# Nanobody mutations against a DUF4333 protein

The target is a DUF4333 domain-containing protein from Geodermatophilaceae.

Target sequence: MALAVLVVVAASTMSSPLGGTRLDPAAVERAVADQFEDREGVALELSCADELPVRDGATYSCAGRTVDGEPVTISITLTGEDGDYTWAAS

Starting nanobody, numbered sequentially: EVQLVESGGGLVQAGGSLRLSCAASGFTTNNNYKTWYRQAPGKEREWVAAIDPGGRLNYADSVKGRFTISRDNSKNTVYLQMNSLKPEDTAVYYCNVEKRLTPVLIRDYWGQGTQVTVSS

The predicted pose of the binder on its target:
Amino acid sequence: MALAVLVVVAASTMSSPLGGTRLDPAAVERAVADQFEDREGVALELSCADELPVRDGATYSCAGRTVDGEPVTISITLTGEDGDYTWAAS
Amino acid sequence: EVQLVESGGGLVQAGGSLRLSCAASGFTTNNNYKTWYRQAPGKEREWVAAIDPGGRLNYADSVKGRFTISRDNSKNTVYLQMNSLKPEDTAVYYCNVEKRLTPVLIRDYWGQGTQVTVSS
């Protein structure tokens, strides 16, 4: 007579993140658009994703359009964990 | 030591009500965006309700008219009143507070979650 004891190891979800740091998309949009206008002489409307997690080397794309109708893609690259970033237009 | 602690979850029959609390310690949350999320087993975390620093309220369509978010700044606490509960509301409910660290940098704080189980 064999008693089979089934030990079910529940695949529990990993514990929730205890916090995280992200860039504020609206603040980035304003800062980059201002810097773009200073550099290029034309105003830019910019829309980034809702979430921009801070991870060293992470890159995010934002969709932009100059006020005279030219599409512009802005790349945001995190440099370090303290919220510093660079950006480039293409 | 920033800490968010959710409470008030439990087992309730469909049609019942529960009130969740999220008490914050280690910082004052008066000027912070506060949000309730939930996560059912095997599903992605779902946004439920939010209250902004000015007191404007927003709800997911699935809970409008049944859930009410509120706050008591003197107790550094945010609440979720859940009425007319359905089995599909069964989930772990999480409290989130956004803290602005710099003009461009935001830190999210999360509680450990409180289980809500709605029996049919």
């Amino acid at each position: 007579m064999a008693l089979a004891v089934l030990v079910v190891v529940a695949a529990s979800t990993m514990s929730s993140p205890l916090g995280g740091t992200r860039l504020d998309p609206a603040a980035v949009e304003r800062a980059v658009a201002d810097q773009f206008e200073d550099r290029e002489g034309v105003a830019l409307e910019l829309s980034c994703a809702d979430e921009l997690p801070v991870r060293d080397g992470a890159t995010y794309s934002c969709a932009g359009r100059t006020v005279d109708g030219e599409p512009v893609t802005i790349s945001i690259t995190l440099t370090g964990e303290d919220g510093d970033y660079t950006w480039a237009a293409s | 030591e920033v800490q968010l602690v959710e409470s008030g979850g439990g087992l309730v029959q469909a049609g019942g009500s529960l009130r969740l609390s999220c008490a914050a310690s280690g910082f004052t949350t008066n000027n912070n965006y506060k949000t309730w999320y939930r996560q059912a087993p095997g599903k992605e975390r779902e946004w439920v309700a939010a209250i902004d620093p000015g007191g404007r309220l927003n709800y997911a369509d699935s809970v409008k008219g049944r859930f009410t978010i509120s706050r008591d700044n003197s107790k550094n606490t945010v609440y979720l009143q859940m009425n007319s509960l359905k089995p599909e509301d069964t989930a772990v409910y999480y409290c989130n507070v956004e803290k602005r660290l710099t003009p461009v940098l935001i830190r999210d704080y999360w509680g450990q979650g409180t289980q809500v189980t709605v029996s049919s």

All structures and effects on binding described here are computed, and none has been tested by experiment.

## Step 1: L105Y/D108S

In the binder's CDR3, Leu105 rests against target Thr21 and Gly83, while Asp108 forms a backbone hydrogen bond with target Gly20 and a salt bridge with Arg22. Predicted affinity decreases sharply with L105Y/D108S, and the starting design is kept. The variant cannot be placed reliably on the target; the added bulk, the lost charge or both could be responsible.

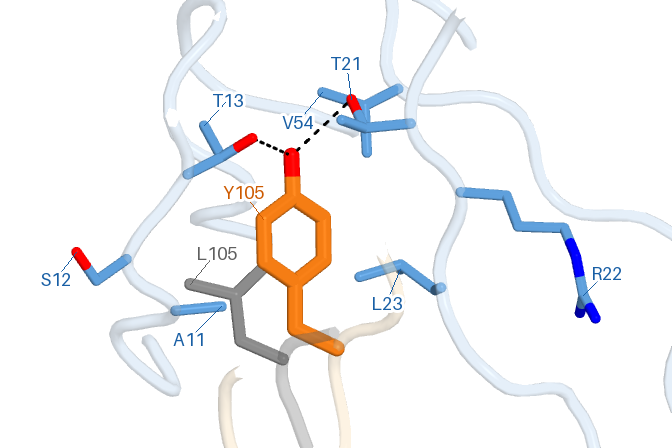
L105Y near target Thr21, Arg22 and Leu23, with the old side chain in gray, the new one in orange and target residues in blue. These views use one predicted model apiece and draw its polar contacts as dashes; the text goes by what most predictions agree on, which may be fewer bonds.

## Step 2: R107S/D108G

These mutations shorten binder Arg107, which only grazes target Gly20 and Thr21, and remove the Asp108 side chain that pairs with target Arg22. The pair is expected to hurt greatly and is dropped. No dependable binding mode emerges, perhaps because serine and glycine make this stretch of CDR3 too flexible.

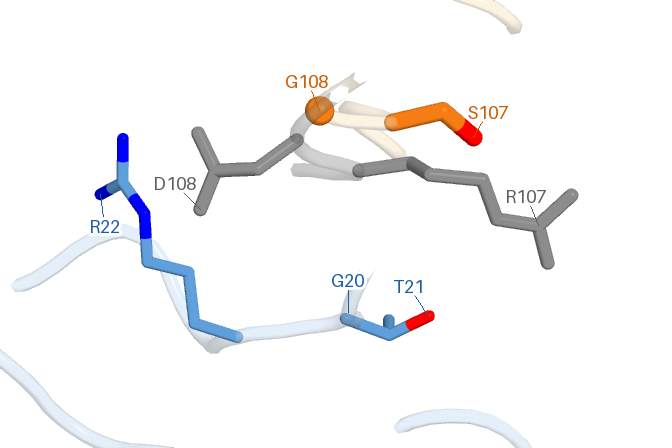
R107S/D108G, overlaid on the earlier pose, with target Gly20, Thr21 and Arg22.

## Step 3: L105D

Binder Leu105, which lies against target Thr21 and Gly83, becomes aspartate. This is strongly disfavored by the calculation, so leucine stays. The variant has no clear placement. A likely reason is that a carboxylate is costly to bury where a nonpolar side chain sat, especially near target Asp82.

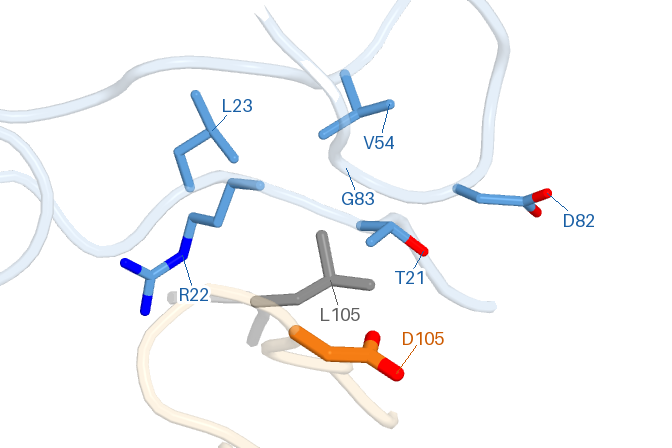
L105D, overlaid on the earlier pose, with target Thr21, Leu23, Asp82 and Gly83.

## Step 4: Y109W

Tyr109, at the end of CDR3, has no lasting contact with the target. Replacing it with tryptophan is predicted to be helpful, and this becomes the best design so far. Trp109 makes no lasting contact either, but the binder shifts: its Asp108 loses the salt bridge with target Arg22 and gains a hydrogen bond to the Gly20 backbone. The benefit appears to be indirect.

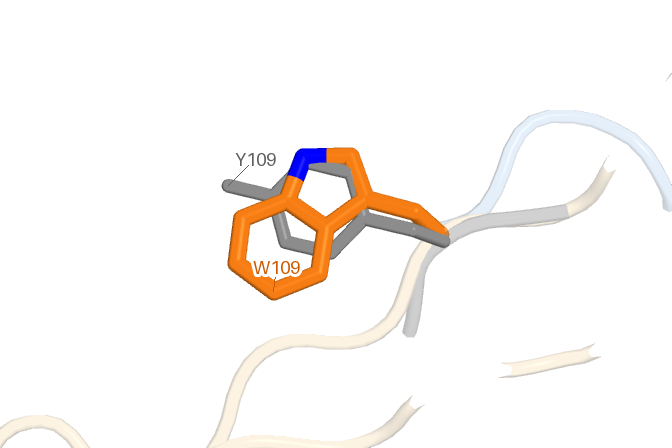
Y109W, with the old binder overlaid on the new pose and no target residue close enough to draw.

## Step 5: Y33I/V104F

Tyr33 in CDR1 does not steadily engage the target. Val104 in CDR3 shares a backbone hydrogen bond with target Asp24 and touches Ala27 in a helix. Predicted affinity is about unchanged with Y33I/V104F, which is not adopted. Phe104 keeps these contacts and also reaches target Val28, Ala31 and Tyr85. However, the binder moves and its Arg45 and Trp110 leave target Pro17, possibly offsetting the added packing.

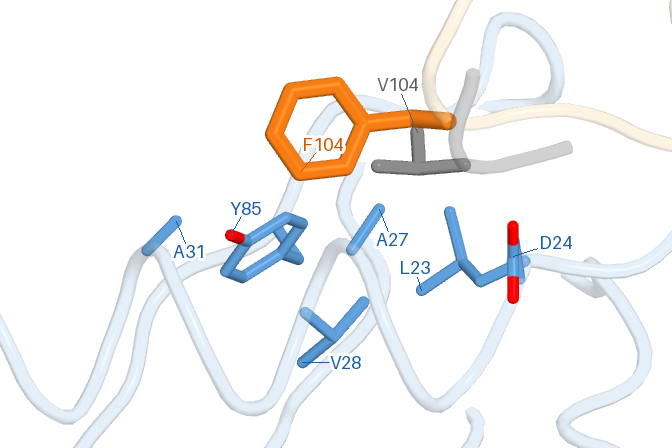
V104F with target Asp24, Ala27, Val28, Ala31 and Tyr85.

## Step 6: V104T/I106N

Polar residues replace binder Val104, beside target Asp24 and Ala27, and Ile106, which pairs with the backbone of target Arg22 and lies against Arg22 and Asp24. The combination is predicted to be very harmful and is discarded. The modeled complex is uncertain. Nonpolar side chains here may shelter the backbone hydrogen bonds from water, though the two mutations cannot be judged separately.

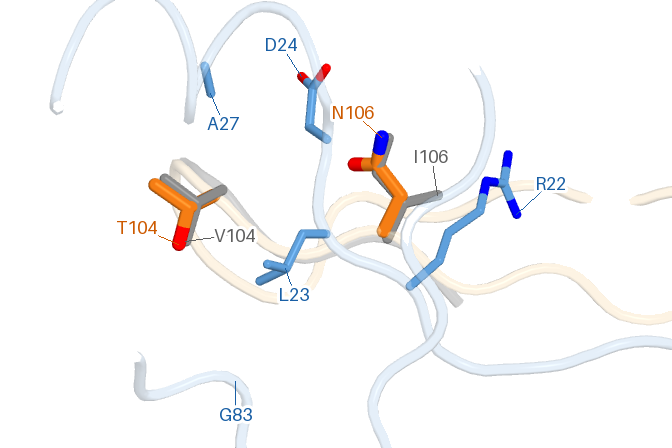
V104T/I106N with target Arg22, Leu23, Asp24 and Ala27.

## Step 7: Y33L/W109Y

Binder Tyr33 becomes leucine and Trp109 returns to tyrosine; neither outgoing residue has a steady target contact. The calculation shows no real preference, so Tyr33 and Trp109 remain. The new residues also lack steady contacts. In a shifted pose, binder Asp108 trades its added bond to target Gly20 for the Arg22 salt bridge again, and binder Arg45 leaves target Pro17. The advantage of Trp109 may therefore depend on the rest of the sequence.

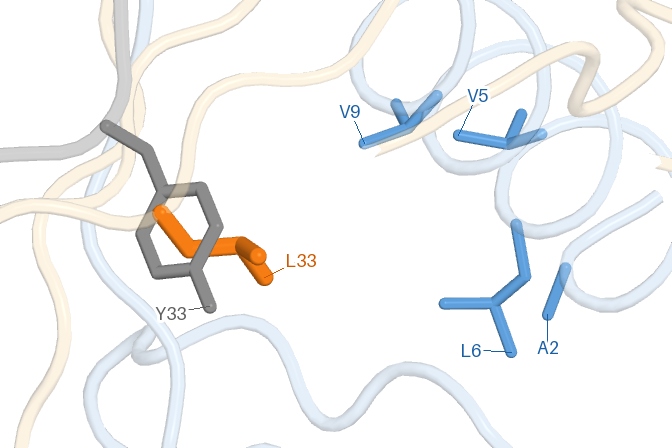
Y33L with target Ala2, Val5, Leu6 and Val9.

## Step 8: N58Y/R107K

Asn58 in CDR2 has no regular partner on the target, while binder Arg107 now leans on target Thr21. N58Y/R107K is predicted to be harmless but brings no gain and is set aside. Lys107 only brushes target Gly20 and Thr21, Tyr58 finds no partner, and binder Arg45 loses target Pro17. The weakened contacts seem to matter little.

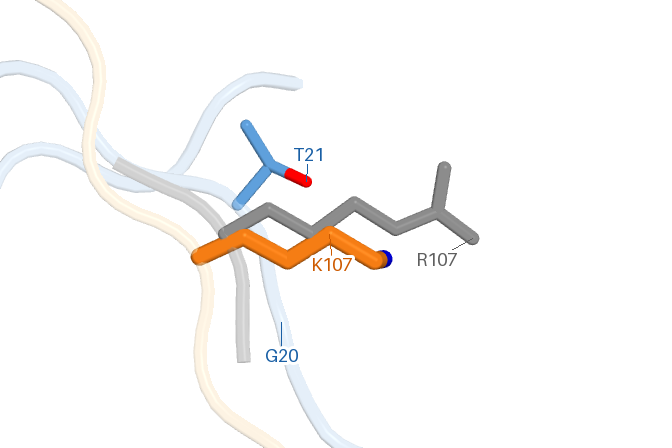
R107K with target Gly20 and Thr21.

## Step 9: A50F/V104R

Ala50 in CDR2 lacks a stable target contact, and binder Val104 meets target Asp24 and Ala27. A50F/V104R is expected to neither help nor hurt and is not kept. Phe50 adds no contact. Arg104 retains the backbone bond, touches target Leu23 and Tyr85, hydrogen-bonds to the Gly83 backbone and forms a salt bridge with Asp84, while binder Leu105 loses target Gly83. The cost of desolvating and ordering an arginine may cancel these gains.

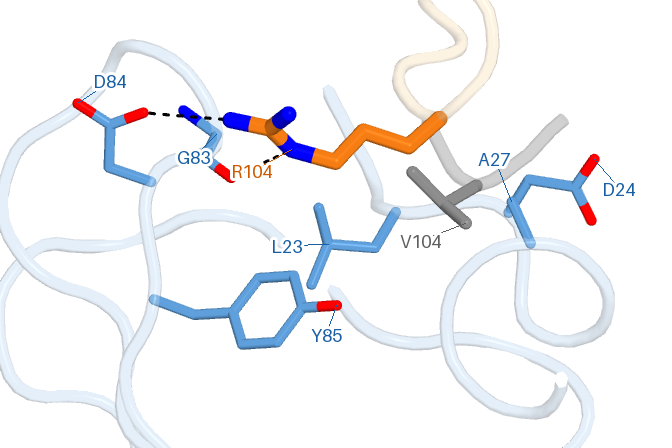
V104R with target Leu23, Asp24, Gly83, Asp84 and Tyr85.

## Step 10: E98Y

Glu98 in CDR3 forms a salt bridge with target Arg22. With tyrosine in its place, predicted affinity decreases steeply, and glutamate is retained. No convincing complex is found. Because binder Asp108 no longer pairs with Arg22, the mutation probably removes that arginine's remaining charge partner while introducing a bulky ring.

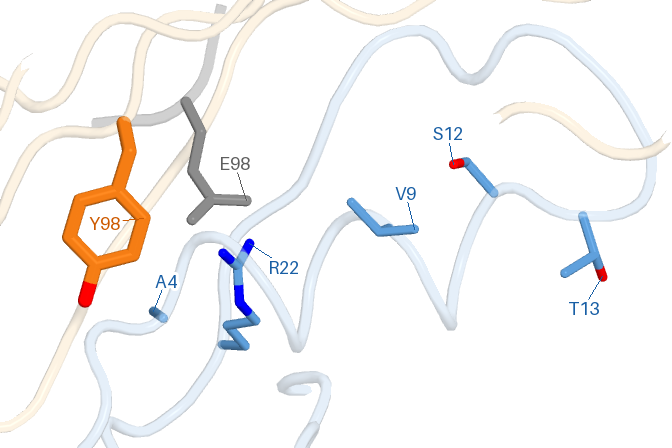
E98Y with target Ser12, Thr13 and Arg22.

## Step 11: E98D/D108T

Binder Glu98, the partner of target Arg22, is shortened to aspartate, and Asp108, hydrogen-bonded to target Gly20, becomes threonine. The calculation heavily disfavors the pair, and it is dropped. Its binding geometry is unresolved. Aspartate may be too short to reach Arg22, or threonine may fit poorly beside Gly20.

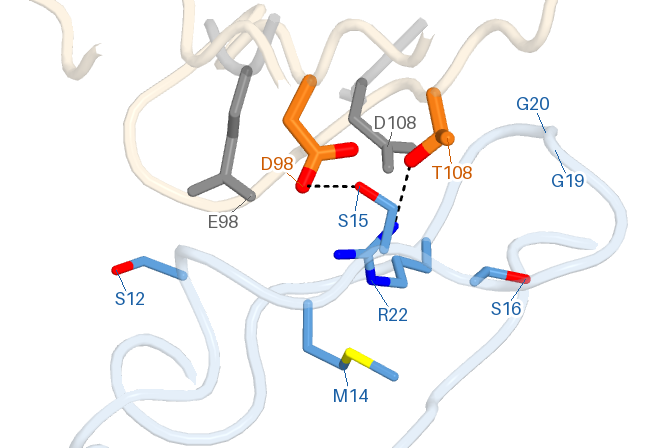
E98D/D108T with target Gly19, Gly20 and Arg22.

## Step 12: R107K/D108W

Binder Arg107 contacts target Thr21, and Asp108 bonds to target Gly20. Predicted affinity increases with R107K/D108W, and both mutations are carried forward. Lys107 still contacts Thr21. Trp108 keeps the hydrogen bonding to Gly20 and spreads over target Leu18, Gly19, Gly20 and Thr21. As the pose adjusts, binder Arg45 and Trp110 leave target Pro17, Trp110 pairs with the backbone of target Leu18, and binder Gln112 touches that leucine.

Glycines leave a strand's backbone exposed, which plausibly suits a flat indole ring. The neutral result of step 8 points toward D108W as the main contributor, although it is not tested alone.

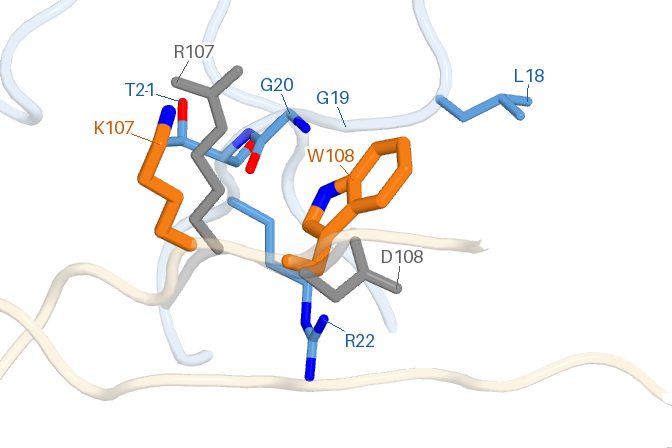
R107K/D108W, with the old binder overlaid on the new pose, beside target Leu18 through Arg22.

## Step 13: K107H/W108T

Histidine replaces binder Lys107, next to target Thr21, and threonine replaces Trp108, which covers target Leu18 through Thr21. This is expected to hurt badly, and the best design so far stands. The variant settles into no trustworthy pose. Loss of the broad ring is a plausible cause, but His107 may contribute.

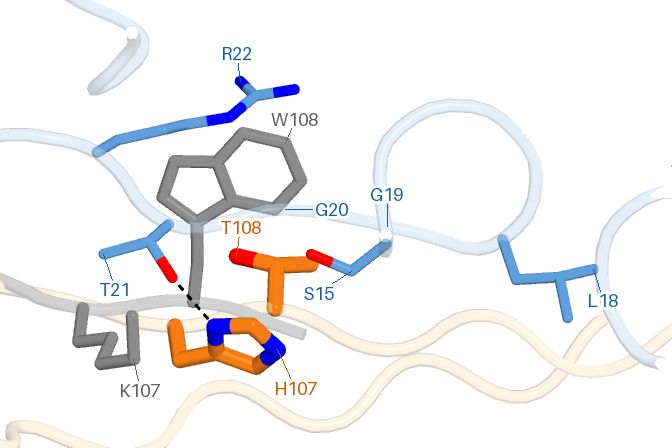
K107H/W108T with target Leu18 through Arg22.

## Step 14: G54D/L105V

Gly54 in CDR2 makes no persistent target contact, and binder Leu105 sits against target Gly83. G54D/L105V is favored by the calculation and becomes the best design so far. Val105 still meets Gly83, Asp54 gains no contact, and a shift in pose costs binder Trp108 its additional hydrogen bond to target Gly20. These contacts do not explain the gain, though the smaller valine may fit more easily.

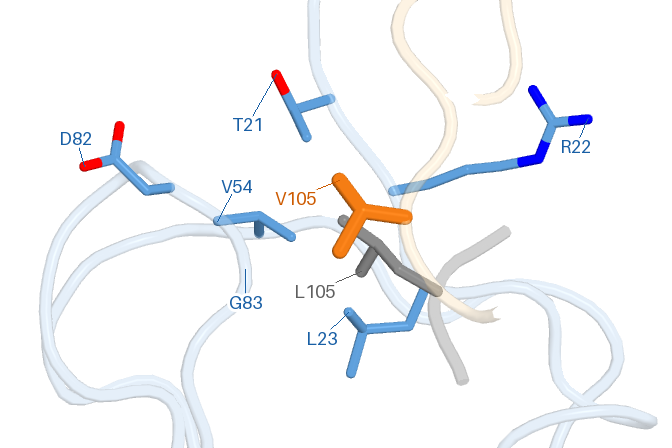
L105V with target Thr21, Leu23, Val54 and Gly83.

## Step 15: V105L

Binder Val105, in contact with target Gly83, reverts to leucine while Asp54 stays. The reversal is predicted to be harmful, so valine is kept. The binder shifts, and Leu105 only skims target Thr21, Arg22, Leu23, Val54, Asp82 and Gly83, although binder Trp108 regains its extra bond to Gly20. This isolates a preference for valine, perhaps because its compact, beta-branched shape suits an extended backbone.

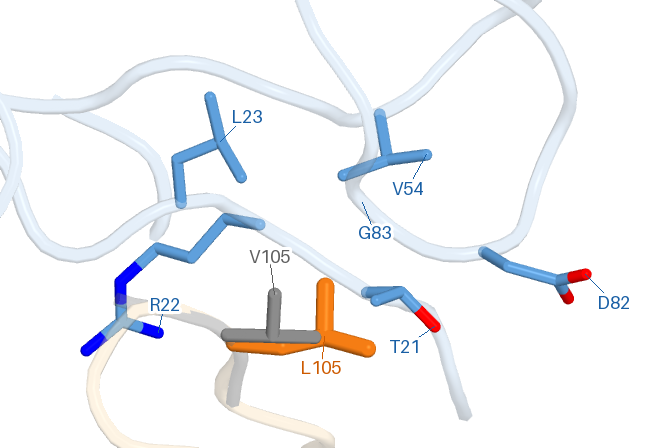
V105L with target Thr21, Leu23, Val54, Asp82 and Gly83.

## Step 16: N32T

Asn32 in CDR1 has no consistent contact with the target. Threonine here is expected to help and is carried forward. Thr32 has no such contact either, but the pose changes: binder Trp108 recovers the extra hydrogen bond to target Gly20, and binder Lys107 eases away from target Thr21. An indirect effect on loop shape is possible, but the contacts leave the cause open.

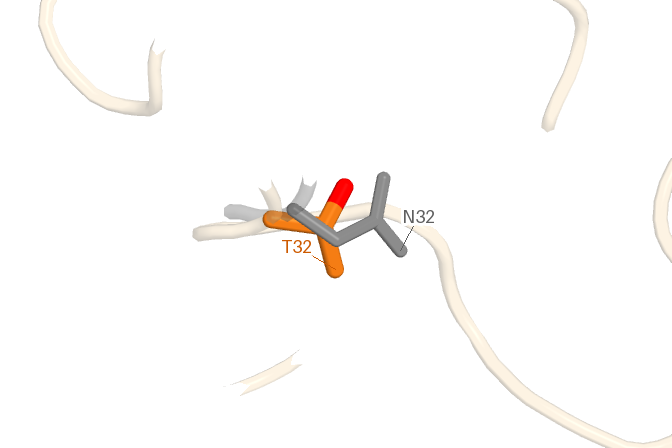
N32T, with no target residue near enough to be shown.

## Step 17: K107P

Binder Lys107, now only lightly touching target Gly20 and Thr21, becomes proline. Predicted affinity decreases greatly, and lysine stays. The variant cannot be positioned with any certainty. Position 107 lies between residues that pair with the target's backbone, so proline's restricted geometry probably distorts that pairing.

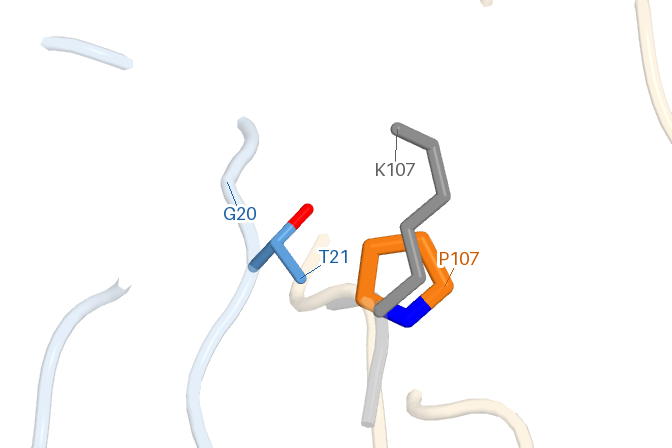
K107P, overlaid on the earlier pose, with target Gly20 and Thr21.

## Step 18: I106E/W108T

Binder Ile106 lies against target Arg22 and Asp24, and Trp108 covers target Gly19 through Thr21; both also make backbone hydrogen bonds. I106E/W108T is strongly disfavored by the calculation and is rejected. There is no reliable complex to inspect. Losing nonpolar surface at either position could explain this, as could placing a glutamate near target Asp24.

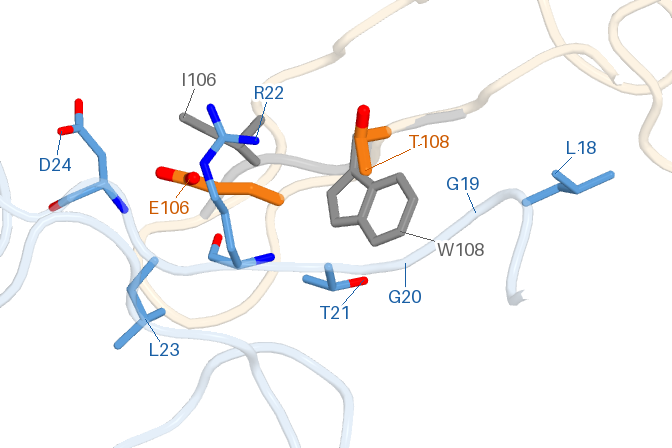
I106E/W108T, overlaid on the earlier pose, with target Leu18 through Asp24.

## Step 19: R100D

Arg100 in CDR3 forms a salt bridge with target Asp24. Reversing its charge with aspartate is expected to hurt, and arginine is retained. Asp100 makes no steady target contact. The lost salt bridge is the likely cause, possibly compounded by repulsion from Asp24.

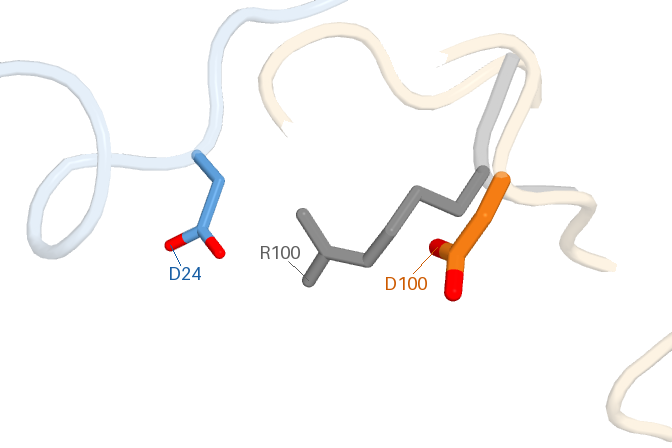
R100D with target Asp24.

## The final design

The best design overall comes from step 16 and carries N32T/G54D/L105V/R107K/D108W/Y109W. Its predicted affinity is far higher than that of the starting nanobody, and its interface is modeled with confidence.

Final sequence: EVQLVESGGGLVQAGGSLRLSCAASGFTTNNTYKTWYRQAPGKEREWVAAIDPDGRLNYADSVKGRFTISRDNSKNTVYLQMNSLKPEDTAVYYCNVEKRLTPVVIKWWWGQGTQVTVSS

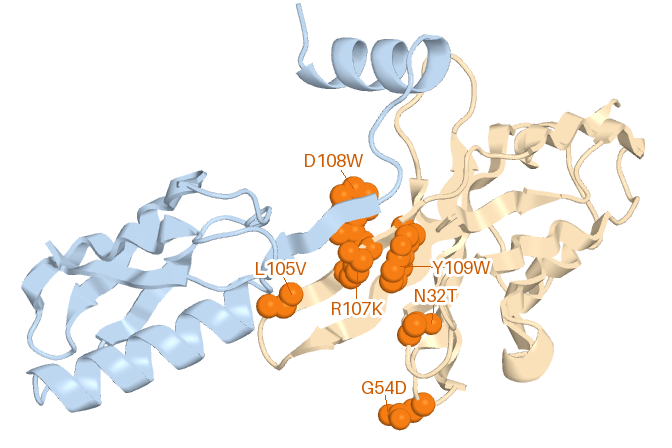
The final complex, with the target in pale blue, the binder in pale orange and side chains that differ from the start as orange spheres.

## What this target wants from a binder

The predictions favor an extended CDR3 running alongside the target's strand. Binder positions 104, 106 and 108, followed by framework Trp110, pair through their backbones with target Asp24, Arg22, Gly20 and Leu18, respectively. Complementary charges support this pairing: binder Glu98 for target Arg22, and binder Arg100 for target Asp24.

The preferred side chains are a compact valine at 105, a nonpolar isoleucine at 106 and a broad tryptophan at 108 over the target's glycines, though the evidence for 106 and 108 comes from paired mutations. Valine suffices at 104, where larger residues add contacts without a predicted gain in the pairs tried, and 107 accepts lysine or arginine. Thr32 and, less certainly, Trp109 appear to help indirectly.

The calculations argue against aspartate at 100 or 105, tyrosine at 98 and proline at 107. They also disfavor every combination tried that puts a polar residue at 106, or serine, glycine or threonine at 108.